A threonine in one strand of the target, a GIY-YIG domain-containing protein from Pseudomonadota, was hydrogen bonded by CDR1 and CDR3 of the starting nanobody at once, while CDR2 reached a helix and loop nearby. All structures and binding changes described here are computational predictions, not experimental observations.

Target sequence: MRERTPCVYILASRPRGTLYIGVTSDLPGRLYQHRNGVTAGFVARYNVQRLVYFETCEAMDGAIAREKQLKRWHREWKLNLIERANPEWNDLASGLGIAEPLSPGD

Starting nanobody: QVQLVESGGGLVQSGDSLRLSCTASGRIALFNRLGWYRQAPGKRRELVADIYNGGNTNYADSVKGRFTISRDNTKDTVYLQMNSLKPEDTAVYYCNASLGLDSPDYWGKGTQVTVSS

Backbone model:
């Protein structure tokens, strides 16, 4: 179930907290890397781990363009975007069904 | 390319319930938003209900308290539970899905719901 699907996503440290905007062709794999510290196990990365928003695009060029657009938005516009879809700031990873939630260590 | 197929429509009496289903050929967990629209004869297509991937739901005022939208990502299906149906609910009901702002919406072919008085 590892189909490559261009996505733009937003991670948050907490509701209305620090935001991280990323782009990937494999959102479940990218979330695994963020959450398990594959890139170094940094404590600071645990603070920006909750998947609070994502959009799927048909092409990687579209996803990259959308990521650049969102990075230039005022913070309030990003918060409004998130809250329109996810007003309770739920972690969307479990809703994907293929994110790391199946790890026994959690 | 995602295909959406509605089912569960039919002819019922006022006060009855129906449950519409919309099954996707792809994974609905990847859609930003899923929804139901309806179009009655001589009227514009209108939003009935939608649900975002974060759980937020919206309903048309005319159906609040009677209709419930839900989704089952494991079955790639979105549902519309329609209770206390009225003749005014008679319409073709369409499933709709959106990946995001830079993609066109996907639409089903629709399913007829007819409520007799």
């Amino acid at each position: 179930m590892r189909e490559r699907t261009p996505c733009v996503y937003i991670l948050a440290s907490r509701p209305r907290g620090t935001l991280y905007i990323g782009v990937t062709s494999d959102l479940p794999g990218r979330l695994y890397q963020h959450r398990n510290g594959v890139t170094a196990g940094f404590v600071a990365r645990y603070n920006v781990q909750r998947l609070v928003y994502f959009e799927t695009c048909e092409a990687m060029d579209g996803a990259i363009a959308r990521e650049k657009q969102l990075k230039r938005w005022h913070r309030e516009w990003k918060l409004n975007l998130i809250e329109r879809a996810n007003p309770e700031w739920n972690d969307l990873a479990s809703g994907l069904g293929i994110a790391e939630p199946l790890s026994p260590g959690d | 390319q995602v295909q959406l197929v509605e089912s569960g429509g039919g002819l019922v009496q006022s006060g009855d319930s129906l449950r519409l289903s919309c099954t996707a050929s792809g994974r609905i967990a990847l859609f930003n938003r899923l929804g139901w629209y309806r179009q009655a004869p001589g009227k514009r297509r209108e939003l009935v209900a939608d649900i975002y991937n974060g759980g937020n739901t919206n309903y048309a005022d005319s159906v609040k308290g009677r209709f419930t939208i839900s989704r089952d990502n494991t079955k790639d299906t979105v549902y519309l539970q329609m209770n206390s149906l009225k003749p005014e609910d008679t319409a073709v009901y369409y499933c709709n899905a959106s990946l995001g702002l830079d993609s066109p919406d996907y639409w089903g072919k629709g399913t007829q719901v007819t409520v007799s008085s």

Numbering runs sequentially along each chain and follows no antibody scheme. Each variant carried one mutation in the nanobody and was compared with the reference, meaning the best design up to that point.

Y52L replaced a CDR2 tyrosine that packed against target Ala85. The modelled interaction got much weaker, and no reliable pose emerged. A flat aromatic ring may cover the small alanine in a way that branched leucine cannot.

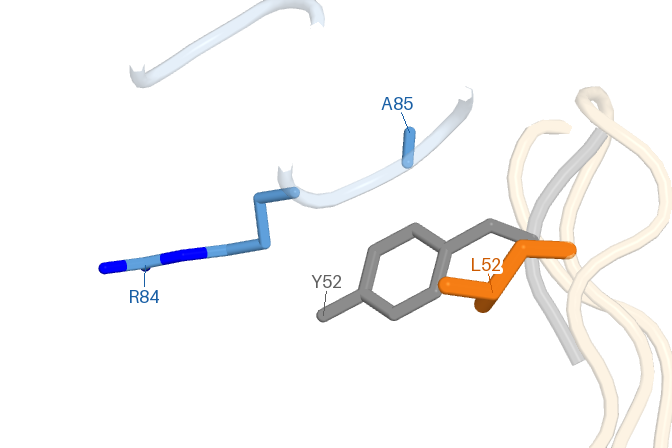
Y52L near target Arg84 and Ala85, with the old side chain gray, the new one orange and target residues blue. Here and below, any dashes link polar atoms that lie close in one sampled model; a bond that most other predictions lack is treated as absent in the text.

G54Q put a side chain on a CDR2 glycine whose backbone hydrogen bonded to target Asn90. This was predicted to be very damaging. The complex could not be modelled with confidence, perhaps because glutamine needs more room than this loop of the target leaves.

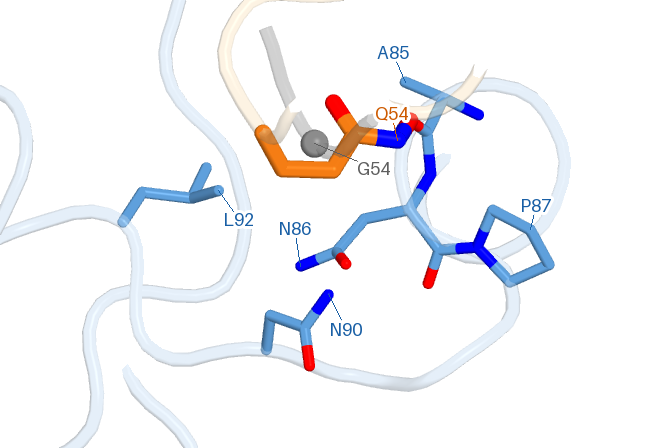
G54Q beside target Ala85, Asn86, Pro87 and Asn90.

Next door, N53E changed an asparagine that lay against target Phe54 and hydrogen bonded to its backbone. The mutation was expected to reduce affinity, and the pose became uncertain. Glutamate has no side-chain hydrogen bond donor, and its charge probably sat poorly beside the phenyl ring.

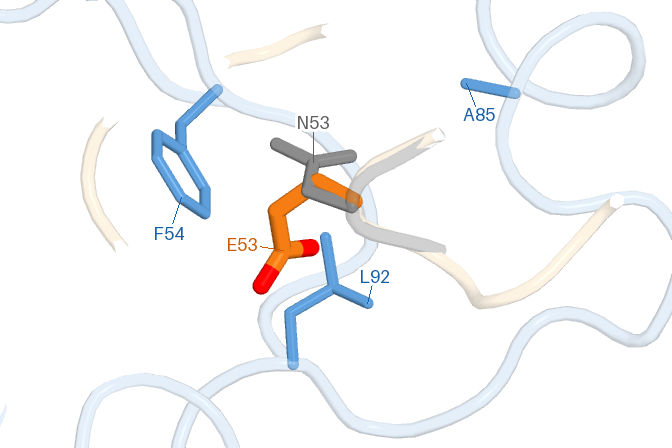
N53E laid onto the reference pose, with target Phe54, Ala85 and Leu92.

In CDR3, S103L enlarged a serine that only grazed target Thr56 and Cys57. The modelled interaction got weaker, with no dependable placement of the nanobody. Such faint original contacts do not explain the loss.

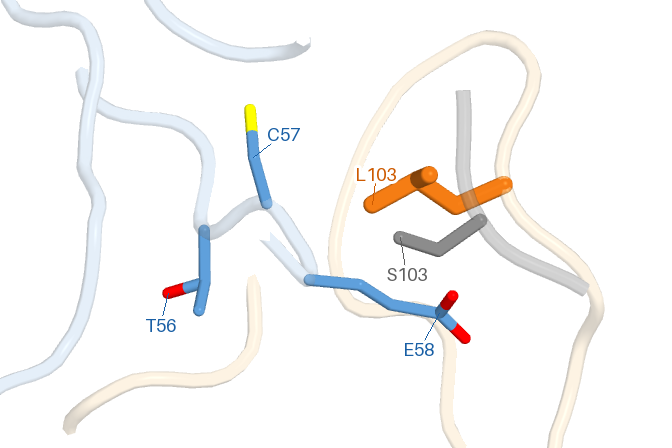
S103L near target Thr56, Cys57 and Glu58.

L99I swapped in an isomer of the CDR3 leucine that packed on target Thr56 and shared a backbone-to-backbone hydrogen bond with it. The swap was predicted to be damaging. No trustworthy pose was found, but branching right beside the main chain could plausibly disturb that backbone pairing.

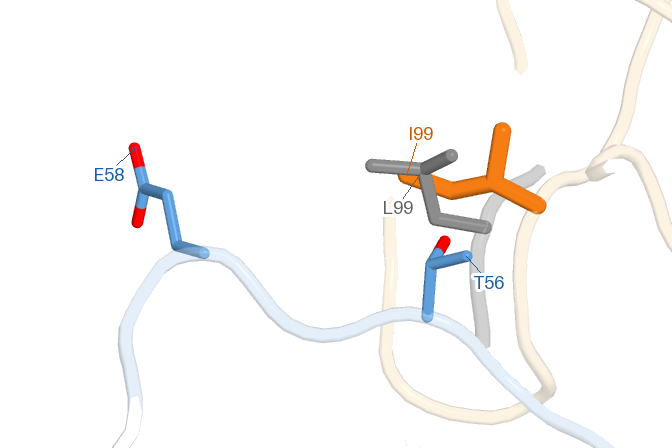
L99I alongside target Thr56 and Glu58.

G54N returned to the glycine whose backbone bonded to target Asn90. A large drop in affinity was expected, and the binding mode was left unresolved. Although shorter than glutamine, asparagine may still have been too bulky.

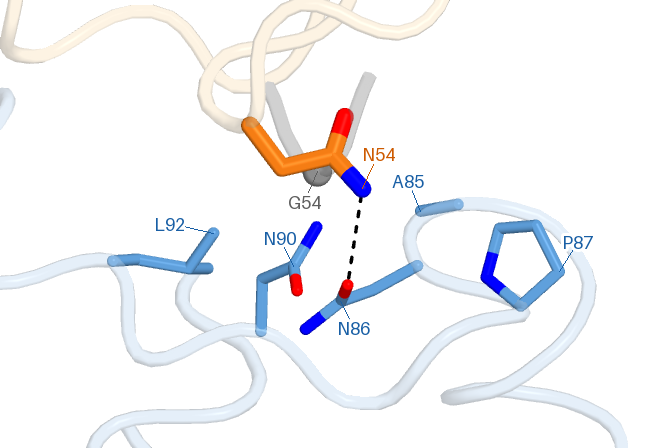
G54N with target Ala85, Asn86, Pro87 and Asn90.

L101D made an acid of the CDR3 leucine resting on target Arg66. The modelled interaction got far weaker. There was no convincing pose, so although aspartate near arginine sounds attractive, the leucine's nonpolar surface was probably worth more than a possible charge pair.

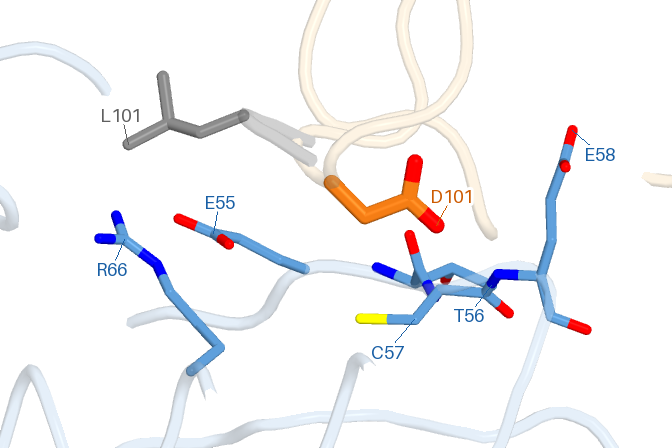
L101D superimposed on the reference pose, near target Glu55, Thr56 and Arg66.

N32V removed a CDR1 amide that hydrogen bonded to the backbone of target Phe54. This was predicted to be advantageous, and the variant became the reference. Valine packed on target Tyr53, while binder Asn53 stopped packing on Phe54. A compact nonpolar group may suit this partly aromatic strand better than an amide, which must shed water to bind.

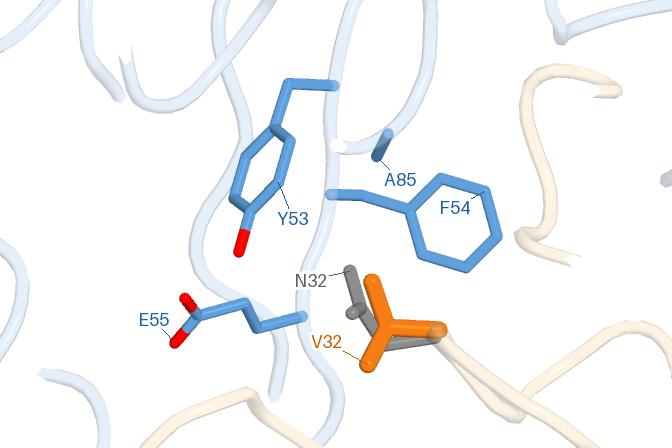
N32V facing target Tyr53, Phe54 and Glu55.

N56Q lengthened a CDR2 asparagine that hydrogen bonded to the backbone of target Arg84 and touched Pro87. It was predicted to be tolerated, with essentially no change, and was not kept. Glutamine retained the proline contact but not the hydrogen bond. Elsewhere, binder Leu101 gained contact with target Tyr53 and binder Tyr52 lost contact with Arg84. Either these changes cancelled out or that hydrogen bond contributed little.

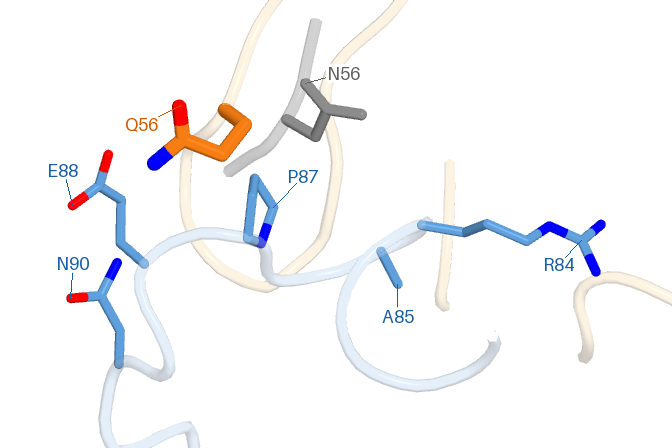
N56Q near target Arg84, Ala85 and Pro87.

G54S altered the glycine whose backbone, in the current reference, bonded to target Asn90 and to the backbone of Ala85. The modelled interaction got stronger, making N32V+G54S the reference. Serine hydrogen bonded to both of those partners and also packed on Asn86, so it was apparently small enough to fit where the amides had not.

The rest of the interface shifted too. Binder Leu101 gained packing on target Tyr53 and Leu81, and binder Asp102 formed a salt bridge with Arg84. Meanwhile, binder Val32 lost its contact with Tyr53, binder Tyr52 its packing on Arg84, and binder Asn56 its hydrogen bond to that arginine. Some of the benefit may therefore have been indirect.

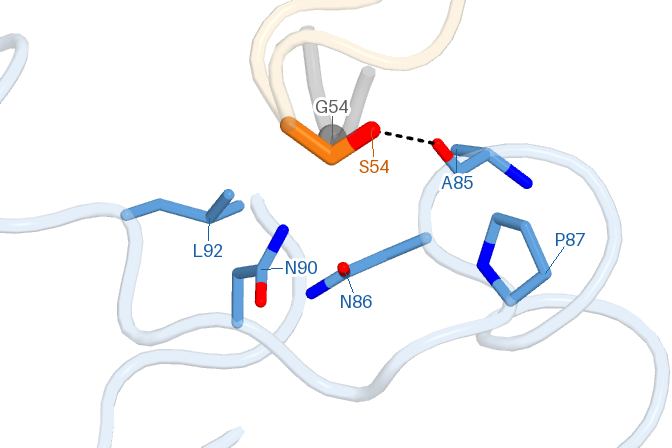
G54S next to target Ala85, Asn86, Pro87 and Asn90.

D102F replaced the CDR3 aspartate that formed salt bridges with target Arg66 and Arg84. It was expected to reduce affinity. Phenylalanine packed on Arg66 and binder Tyr52 regained contact with Arg84, but binder Leu30 came away from target Thr5 and binder Leu101 from Arg84. A neutral ring was likely a poor substitute for a carboxylate between positive charges.

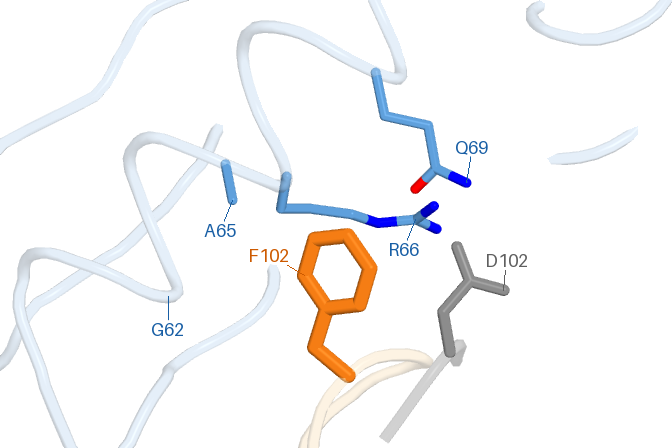
D102F with the earlier binder laid onto the new pose, near target Ala65, Arg66 and Gln69.

V32F enlarged the CDR1 valine, which by now rested on target Glu55. The prediction was that this would be damaging. The ring reached target Tyr53 and Ala85, and binder Asn53 hydrogen bonded to the Phe54 backbone. However, binder Leu101 lost Tyr53 and Leu81, and binder Asp102 lost its salt bridge to Arg84. The ring seems to have made its own contacts at the expense of CDR3.

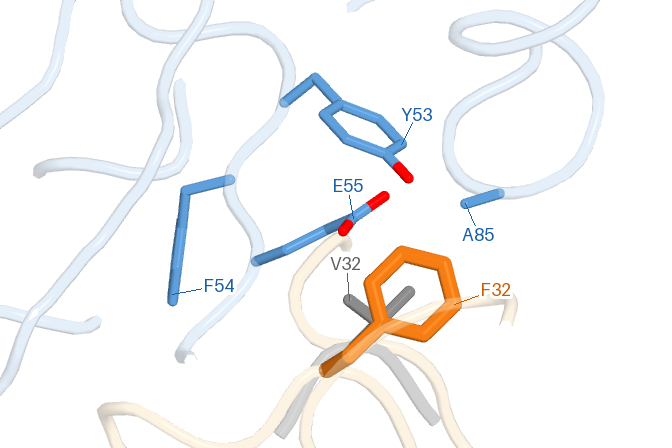
V32F among target Tyr53, Phe54, Glu55 and Ala85.

L101F put an aromatic ring in place of the leucine now nestled against target Tyr53, Leu81 and Arg84. The modelled interaction got weaker. Phenylalanine kept all those partners and added Ala85, so the contacts do not account for the result, though its shape may have fitted less comfortably.

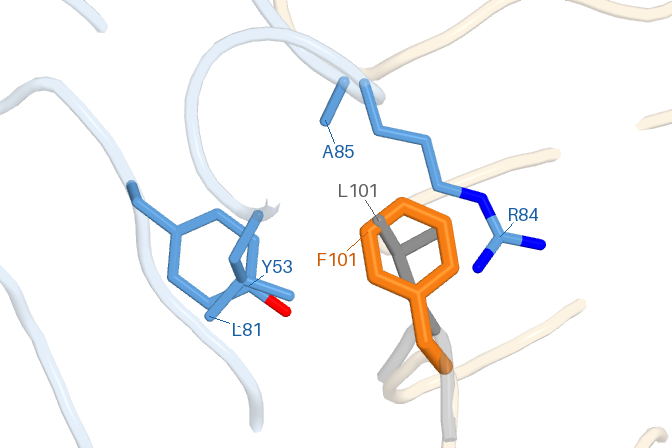
L101F against target Tyr53, Leu81, Arg84 and Ala85.

N53D gave a negative charge to the CDR2 asparagine, which in this reference packed on target Leu92. Affinity was expected to fall sharply, and no credible pose was obtained. Since aspartate is nearly the same size as asparagine, this result and N53E together suggest that an acid is unwelcome among these nonpolar neighbours.

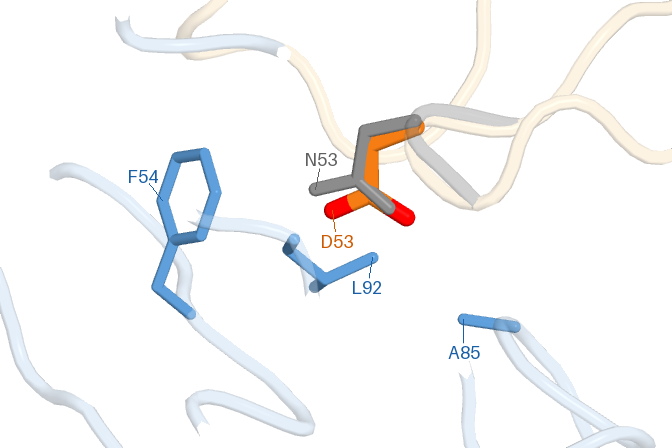
N53D overlaid on the reference pose, with target Phe54, Ala85 and Leu92.

L101D was then tried in the N32V+G54S background, where the leucine touched target Tyr53, Leu81 and Arg84. It was predicted to be highly damaging, again without a settled pose. Placing a carboxylate against a largely hydrophobic patch is likely to be costly, even with arginines close by.

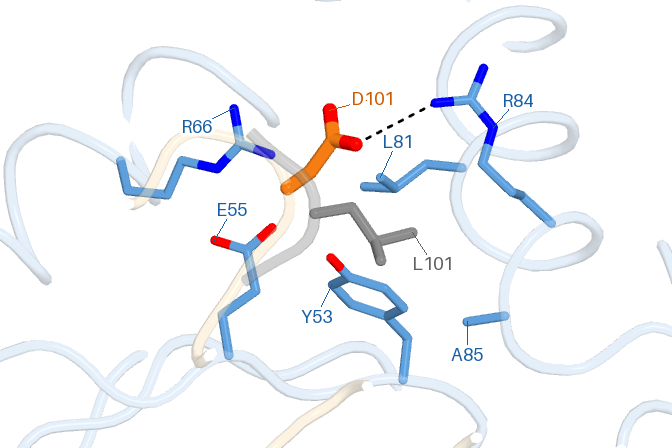
L101D with target Tyr53, Glu55, Arg66, Leu81 and Arg84.

S54D replaced the serine that packed on target Asn86 and hydrogen bonded to Asn90 and the Ala85 backbone. The modelled interaction got much weaker and its geometry uncertain. Aspartate is larger than serine and cannot donate a side-chain hydrogen bond, which fits the picture of a tight space lined by backbone.

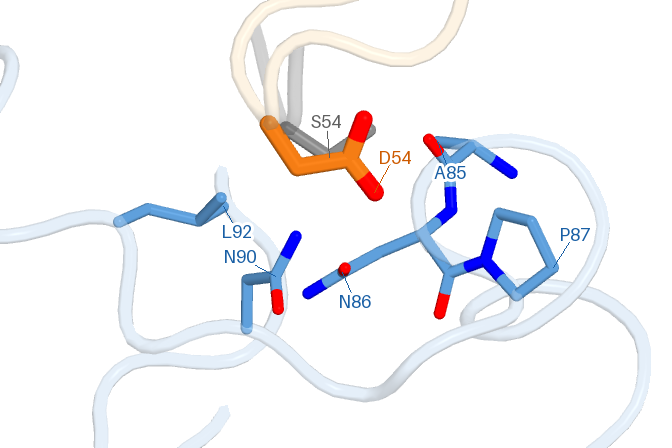
S54D placed on the reference pose, beside target Ala85, Asn86 and Asn90.

L99R changed the leucine that packed on target Thr56 and paired with its backbone. The mutation was expected to enhance affinity, and N32V+G54S+L99R became the reference. Arginine preserved both interactions and added another hydrogen bond to Thr56. Unlike isoleucine, it is unbranched near the main chain, which probably let it keep the pairing while offering a polar tip.

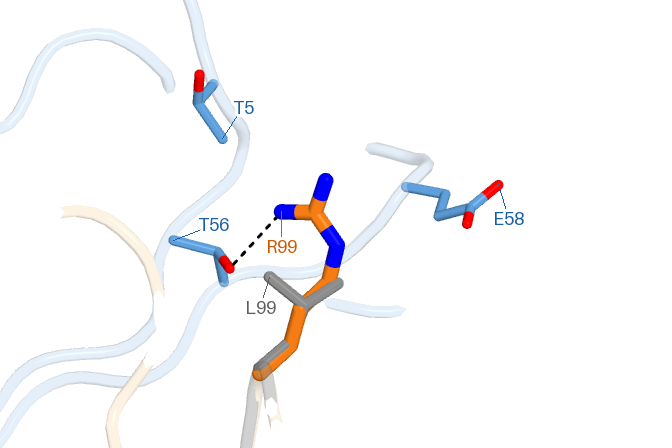
L99R near target Thr5, Thr56 and Glu58.

L101P introduced proline at the leucine contacting target Tyr53, Leu81 and Arg84. The modelled interaction got weaker. Proline packed on target Glu55 instead, and binder Asp102 lost its packing on Arg66 and its salt bridge to Arg84, although binder Asn53 regained contact with Phe54. The short, rigid residue probably failed to reach the patch and also displaced its neighbour.

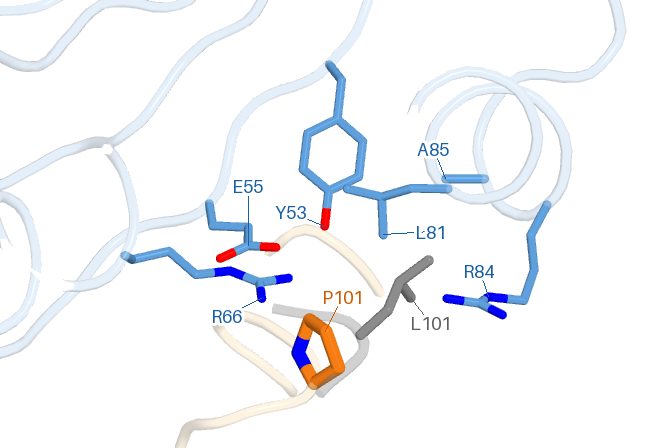
L101P with target Tyr53, Glu55, Arg66, Leu81 and Arg84.

Y52D exchanged the tyrosine lying on target Ala85 for a small acid. Severe damage to binding was predicted, and the nanobody could not be placed reliably. As with leucine at this position, losing the broad aromatic face is a likely cause, here perhaps compounded by charge.

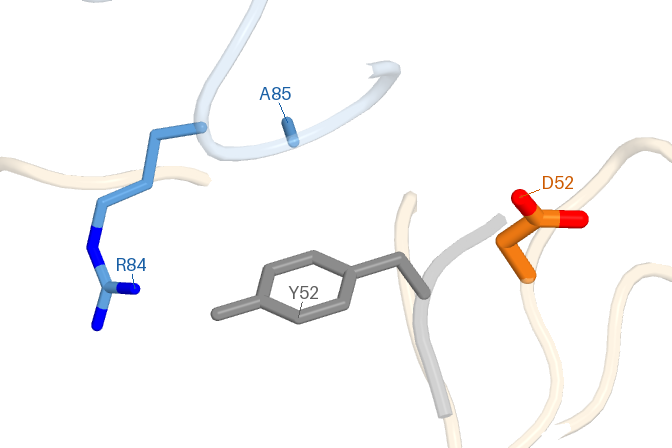
Y52D near target Arg84 and Ala85.

The best design overall was N32V+G54S+L99R. It had a confidently modelled interface and was predicted to bind far more strongly than the starting nanobody.

Final sequence: QVQLVESGGGLVQSGDSLRLSCTASGRIALFVRLGWYRQAPGKRRELVADIYNSGNTNYADSVKGRFTISRDNTKDTVYLQMNSLKPEDTAVYYCNASRGLDSPDYWGKGTQVTVSS

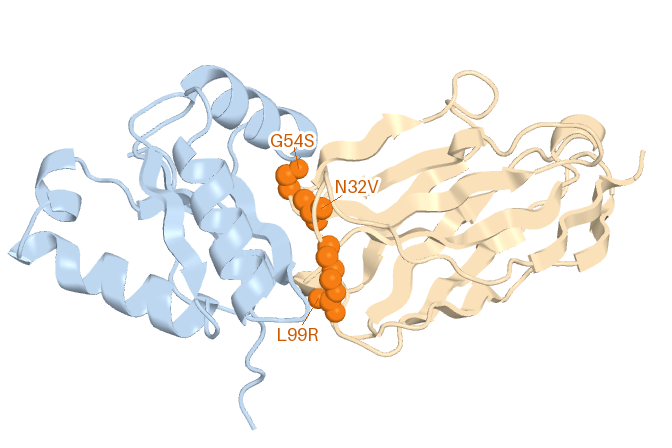
The final complex, with the target pale blue, the nanobody pale orange and the side chains from N32V+G54S+L99R as orange spheres.

For this target, the predictions favor a CDR3 that pairs with the backbone of target Thr56, with arginine at binder position 99 adding a further hydrogen bond. They favor leucine at 101 against target Tyr53, Leu81 and Arg84, followed by aspartate at 102 to bridge Arg66 and Arg84. In CDR2, they favor tyrosine at 52 over target Ala85, neutral asparagine at 53, and a small serine at 54 against Ala85, Asn86 and Asn90. Either amide served at binder position 56, beside target Pro87. Compact valine did best at 32, despite having no notable contact in the final model. Binder Leu30 on target Thr5 and Thr56, and binder Tyr106 bonding to Glu58, completed the interface but were never varied.

The predictions argue against acids at binder positions 52, 53, 54 and 101, and against anything larger than serine at 54. They also disfavor phenylalanine at 32, 101 or 102, leucine at 52 or 103, isoleucine at 99 and proline at 101.